# Recognition of NADH-quinone oxidoreductase subunit C by a minibinder

Target, NADH-quinone oxidoreductase subunit C from Geobacteraceae (possibly a single domain): MAYNTIQTELQGLFERSWDSFRMLVLELPAENLLPLVTRLKNDLGFNLFLDVTAVDYPAREPRFDVVYHFYSVSHNKRVRLKVPVSEAEPTVPTLTGLYGSANFMEREVHEMYGIKFAGNPDLRPILLYEGFVGHPLRKDYPIDQEQPLVDYRK

Starting binder: SLFDIVDNLQIKLAKFFQDNYDNLSFLEKSIILKILKILNEYEEIKAAEIEPDDEEEGEDYKKKYKEYKKLLKILIKLAIYYYFFKN

Structure prediction before any mutation:
Amino acid sequence: MAYNTIQTELQGLFERSWDSFRMLVLELPAENLLPLVTRLKNDLGFNLFLDVTAVDYPAREPRFDVVYHFYSVSHNKRVRLKVPVSEAEPTVPTLTGLYGSANFMEREVHEMYGIKFAGNPDLRPILLYEGFVGHPLRKDYPIDQEQPLVDYRK
Amino acid sequence: SLFDIVDNLQIKLAKFFQDNYDNLSFLEKSIILKILKILNEYEEIKAAEIEPDDEEEGEDYKKKYKEYKKLLKILIKLAIYYYFFKN
């Protein structure tokens, strides 16, 4: 499947596209994420959700990119999605309705960056201890901040 | 190449995670997620080395690539043994 076919089938759902080393990149607003990924999965054969992460640009508005990777086994193709979101409303819709594994992947990004995944009911910590304050992978996180120890014997 | 090994491992591990998600324990999910994050970071570092925004970025990523490559080989070997040994 050529990249031009993917771009044509998704036309109107993304704002920019370009080729980056071994994959097509699409930039889109958060409101188009669920429609676009639904078509990627159901119509274009992108059956595998590889990863979600975020990139923090502290001086930029919108501050964050939420970055997704999908793979089509049948076409041997990767696609990267970049979803810019503001610090004031750092929210994208959940993909747990399309990929069950999105639950755990989204929870990690929420924990580390404070990105909200609307509709994911389980945004509890998976890597950080309960009561941890802040989002340690944001670039403005204080590296010298000591977290209080939690007393379990109260 | 190491990149192709990482690429293949990421695909296979992500498929295993997706296909077995409901049957994995919390600990298993956490370990697999951490490995997947490391594999993705390696690919992003390598891609930036090949297609950097500028010359200074490319030289910086070449140094990081060599250090990261050694650590990643160890982690990939352990992840492969865990993945196949578990199955």

All structures and effects on binding described here were computed predictions, not measurements.

## 1. Positions 36 and 47

This variant had proline in place of Leu36 and serine in place of Ala47, both in the binder's second helix. Leu36 had grazed target Met105, and Ala47 had rested against target Phe21. The pair was predicted to impair binding and was dropped. Neither new residue held a steady contact. Proline may have distorted the helix, or serine may have suited the aromatic ring poorly.

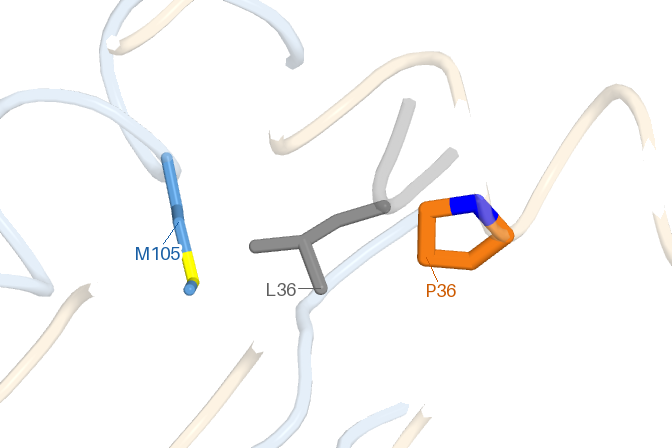
Proline in place of Leu36 near target Met105, with the old side chain gray, the new one orange and target residues blue. Only one of the repeated predictions is pictured each time, with dashes for its possible hydrogen bonds; the discussion ignores those that don't recur across predictions.

## 2. Positions 3 and 17

The first helix received lysine in place of Phe3, which had touched target Phe21 and Arg22, and serine in place of Phe17, which had touched target Ser101 and Met105. Binding was predicted to be impaired, so the starting design remained the running best. Lys3 kept only Phe21, Ser17 barely reached the target, and binder Asp4 lost its salt bridge to Arg22. Reduced nonpolar coverage at either site could have been responsible.

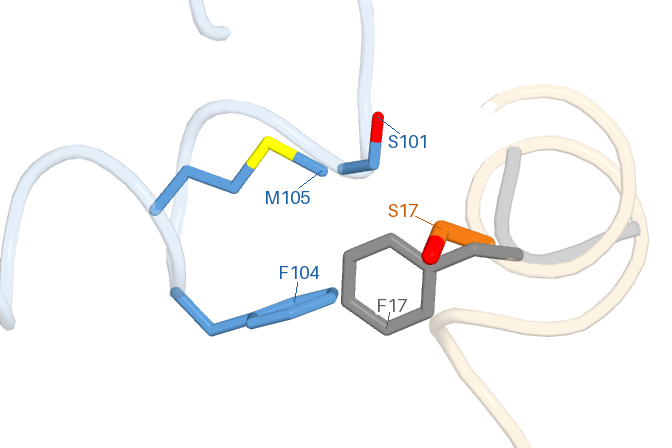
Serine in place of Phe17, with target Ser101, Phe104 and Met105.

## 3. Positions 18 and 51

Lysine was introduced in place of both Gln18, in the first helix, and Glu51, in a loop. Gln18 had hydrogen-bonded to the target backbone at Asn47 and Phe49, and Glu51 to that at Phe21. The mutations were predicted to impair binding severely and were discarded. No reliable pose emerged, leaving the cause uncertain, although lysine cannot accept hydrogen bonds as the original side chains could.

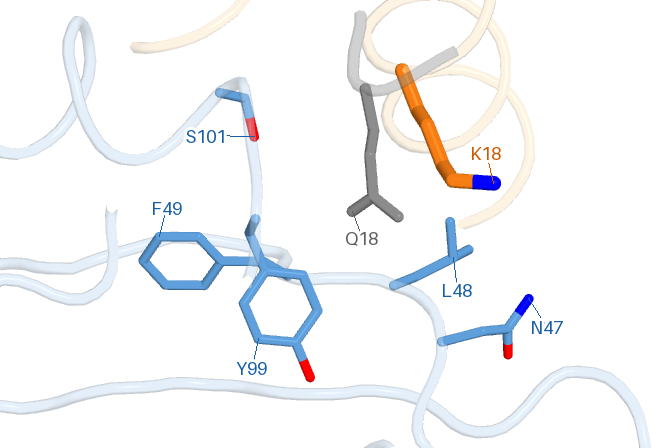
Lysine in place of Gln18, with target Asn47, Leu48 and Phe49.

## 4. Position 29

Arginine in place of Lys29 altered a second-helix residue lying against target Phe104. Predicted binding was essentially unchanged, and lysine stayed. Arginine met the same ring, suggesting that either long, basic side chain could serve.

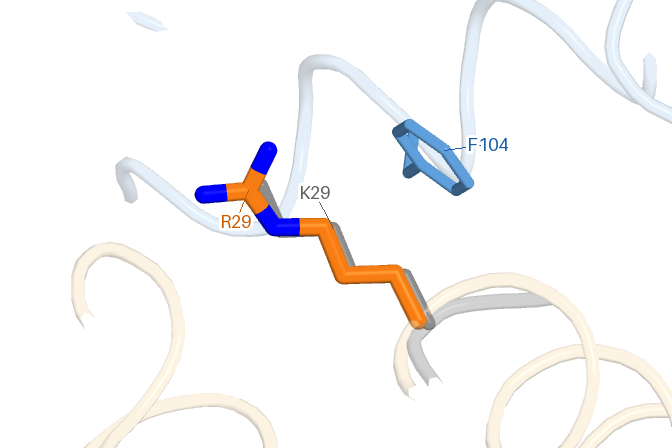
Arginine in place of Lys29, beside target Phe104.

## 5. Positions 17 and 51

Leucine in place of Phe17 was combined with arginine in place of Glu51, revisiting the contacts with target Ser101 and Met105 and with the Phe21 backbone. This combination was predicted to impair binding and was not kept. Leu17 touched Ser101 but no longer Met105, while Arg51 sat near target Lys82. Either the smaller side chain or repulsion between positive charges might explain the result.

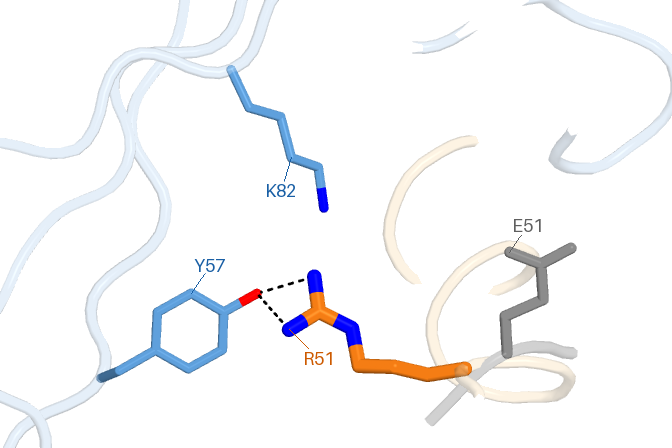
Arginine in place of Glu51, with target Tyr57 and Lys82 and the old binder overlaid on the new pose.

## 6. Positions 26 and 33

The second helix took leucine in place of Phe26 and glutamine in place of Leu33. Both originals had touched target Phe104, with Phe26 also reaching Ile126, and Leu33 reaching Met105 and Glu108. The prediction was for impaired binding, and neither mutation was retained. Leu26 lost Ile126, whereas Gln33 kept its neighbours and hydrogen-bonded to Glu108. That bond may not have repaid the loss of an aromatic ring or the cost of placing an amide against nonpolar residues.

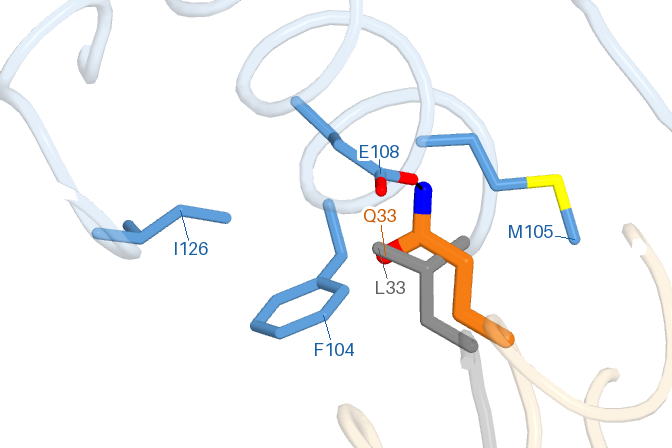
Glutamine in place of Leu33, with target Phe104, Met105, Glu108 and Ile126.

## 7. Position 57

Methionine in place of Glu57 changed a third-helix residue that had made no steady target contact. It was predicted to improve binding, and this variant became the running best. In a shifted pose, Met57 lay against target Val55, Arg80 and Lys82. Binder Glu44 gained a salt bridge to Arg80, and binder Asp54 a hydrogen bond to target Tyr57. Flexible, nonpolar methionine probably suited the valine and the hydrocarbon stems of the basic residues.

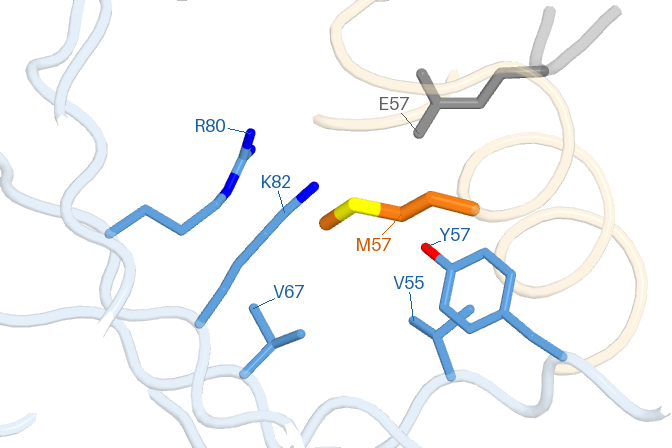
Methionine in place of Glu57, with target Val55, Arg80 and Lys82 and the old binder overlaid on the new pose.

## 8. Position 78

Further along the third helix came arginine in place of Leu78, which had leaned on target Tyr152. The mutation was predicted to impair binding, so leucine was kept. Arginine found no steady partner, and the cost plausibly came from giving up a nonpolar contact.

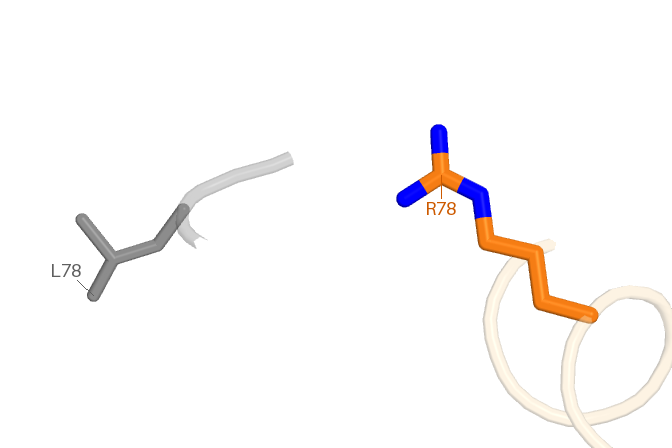
Arginine in place of Leu78, with the old binder overlaid on the new pose and no target residue close enough to draw.

## 9. Positions 15 and 43

This variant carried glutamine in place of Lys15, in the first helix, and arginine in place of Glu43, in the second. Lys15 had touched target Leu48, and Glu43 had formed a salt bridge with target Arg78. Together they were predicted to improve binding, and both entered the running best. Gln15 still touched Leu48, Arg43 lay against Arg78 despite their like charges, and binder Asp53 gained a hydrogen bond to target Ser20. Arginines can stack, but these contacts did not clearly explain the gain, and neither mutation was tested alone.

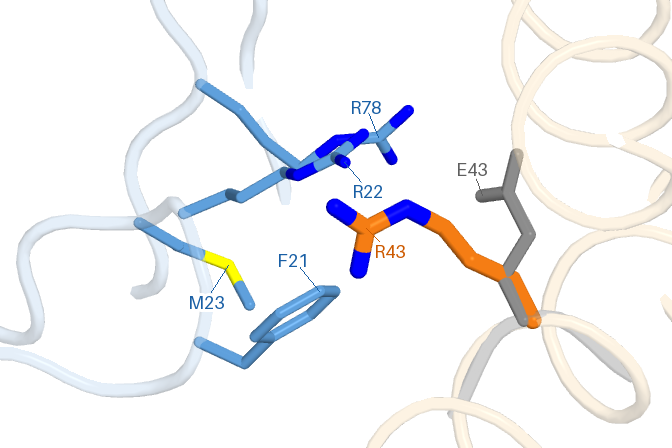
Arginine in place of Glu43, with target Phe21, Arg22, Met23 and Arg78.

## 10. Position 52

Aspartate in place of Pro52 changed a loop residue with no steady hold on the target. Binding was predicted to be greatly impaired, and proline stayed. Asp52 formed a salt bridge with target Lys154, but the pose moved, and binder Asp53 and Asp54 lost target Ser20 and Tyr57, respectively. Proline's rigidity had probably positioned these neighbours.

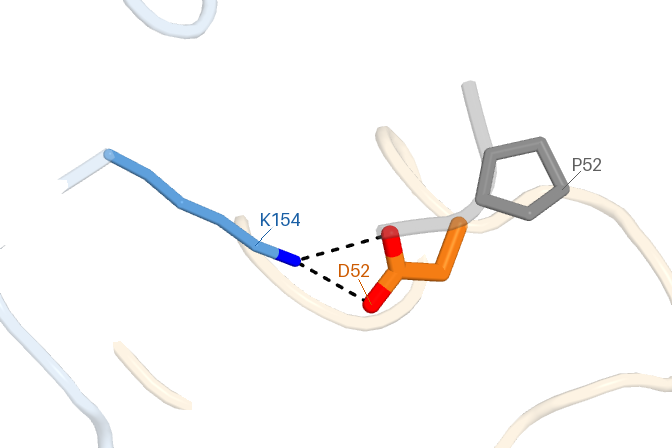
Aspartate in place of Pro52, with target Lys154 and the old binder overlaid on the new pose.

## 11. Positions 3 and 51

Alanine in place of Phe3 accompanied proline in place of Glu51. Both original residues had contacted target Phe21, and Phe3 had also touched Arg22. Predicted to impair binding sharply, the pair was rejected. Neither replacement engaged the target steadily, the pose shifted, and binder Ala47 also left Phe21. The cluster around that ring apparently came apart, though the two mutations' shares could not be separated.

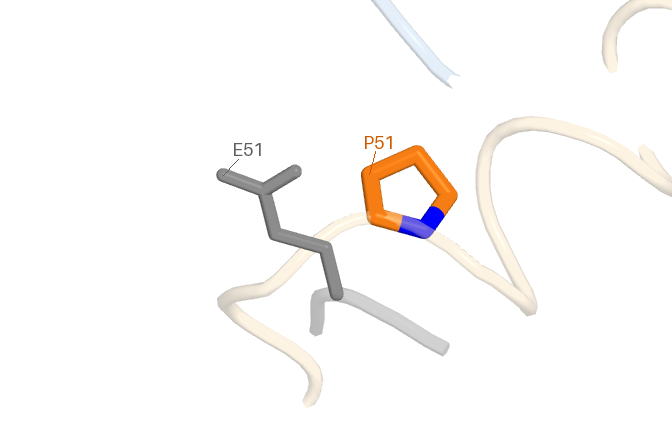
Proline in place of Glu51, with the old binder overlaid on the new pose and no target residue within drawing range.

## 12. Position 61

The third helix received arginine in place of Tyr61, whose side chain had rested on target Thr53. This was predicted to impair binding heavily and was not carried forward. Arg61 made no steady contact, the pose changed, and the loop's hydrogen bonds to target Ser20 and Tyr57 disappeared. The ring may have helped seat the helix, while added positive charge may have been unwelcome near the target's basic strands.

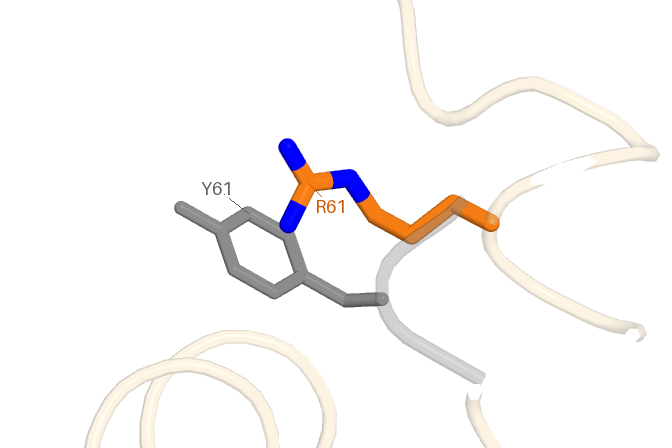
Arginine in place of Tyr61, with the old binder overlaid on the new pose and no target residue near enough to show.

## 13. Position 34

Valine in place of Lys34 shortened a second-helix side chain that had only brushed target Glu108. Binding was predicted to stay about the same, and the running best stood. Val34 touched target Leu127, but binder Met57 lost target Val67 and Arg80, so gains and losses may have balanced.

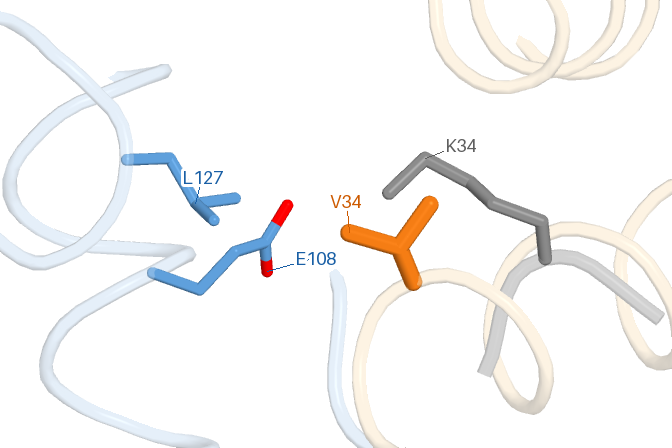
Valine in place of Lys34, with target Glu108 and Leu127.

## 14. Position 26

Histidine in place of Phe26 changed the ring lying against target Phe104. The exchange was predicted to impair binding, and phenylalanine remained. His26 kept Phe104, touched target Ile126 and hydrogen-bonded to its backbone, yet binder Asp53 and Met57 lost contacts elsewhere. The local contacts did not explain the decline, although this result and the earlier leucine variant were both consistent with a preference for a large, nonpolar ring.

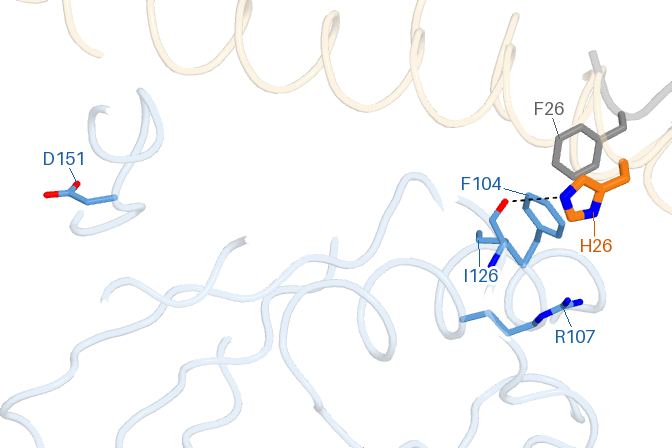
Histidine in place of Phe26, with target Phe104, Arg107 and Ile126.

## 15. Positions 3 and 68

Methionine in place of Phe3 was paired with leucine in place of Tyr68. Phe3 had covered target Phe21 and Arg22, while Tyr68, in the third helix, had touched target Glu108. The variant was predicted to impair binding greatly and was set aside. Met3 retained only Phe21, Leu68 had no steady contact, and the shifted pose lost the loop's hydrogen bonds to target Ser20 and Tyr57. Nonpolar character alone may have been insufficient to replace one or both rings.

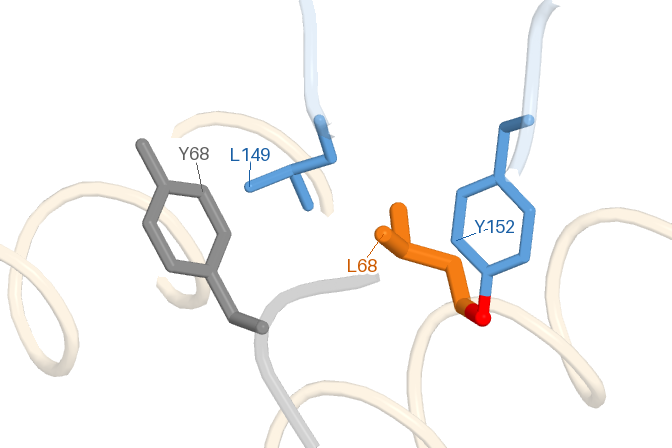
Leucine in place of Tyr68, with target Leu149 and Tyr152 and the old binder overlaid on the new pose.

## What the predictions favored

The best design was variant 9, with glutamine in place of Lys15, arginine in place of Glu43 and methionine in place of Glu57. It was predicted to bind far better than the starting design, with a confidently modelled interface.

Final binder: SLFDIVDNLQIKLAQFFQDNYDNLSFLEKSIILKILKILNEYREIKAAEIEPDDEEMGEDYKKKYKEYKKLLKILIKLAIYYYFFKN

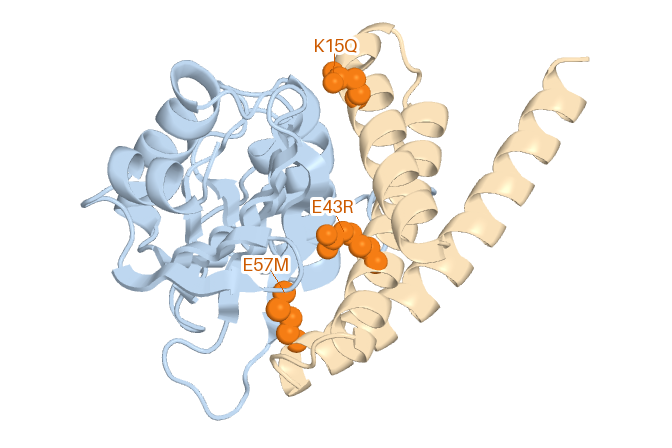
The final complex, with the target pale blue, the binder pale orange and side chains that differ from the start as orange spheres.

The predictions favored large nonpolar or aromatic side chains across the interface. Binder Phe17, Tyr21, Phe26 and Leu33 covered the target helix bearing Phe104 and Met105, while binder Phe3, Ala47, Ile50 and Glu51 gathered around target Phe21. Single mutations supported methionine at binder position 57, against target Val55, Val67 and Arg80, along with Phe26, Tyr61, Leu78 and the loop's Pro52. Evidence for Phe3, Phe17, Leu33 and Tyr68 came only from paired mutations.

Polar contacts completed the modelled interface, although most were never varied. Binder Gln18 hydrogen-bonded to the target backbone, binder Lys37 paired with target Asp51, and acidic binder residues 4, 7, 44 and 54 met target Arg22, Arg78, Arg80 and Lys82, respectively. Position 29 tolerated arginine, position 34 tolerated valine, and position 43 did not need its salt bridge.

The predictions argued against removing the contacting aromatic rings, placing arginine at binder positions 61 or 78, and disturbing the loop at 51 and 52. They also disfavored gaining a new hydrogen bond or salt bridge at the expense of existing packing or loop contacts.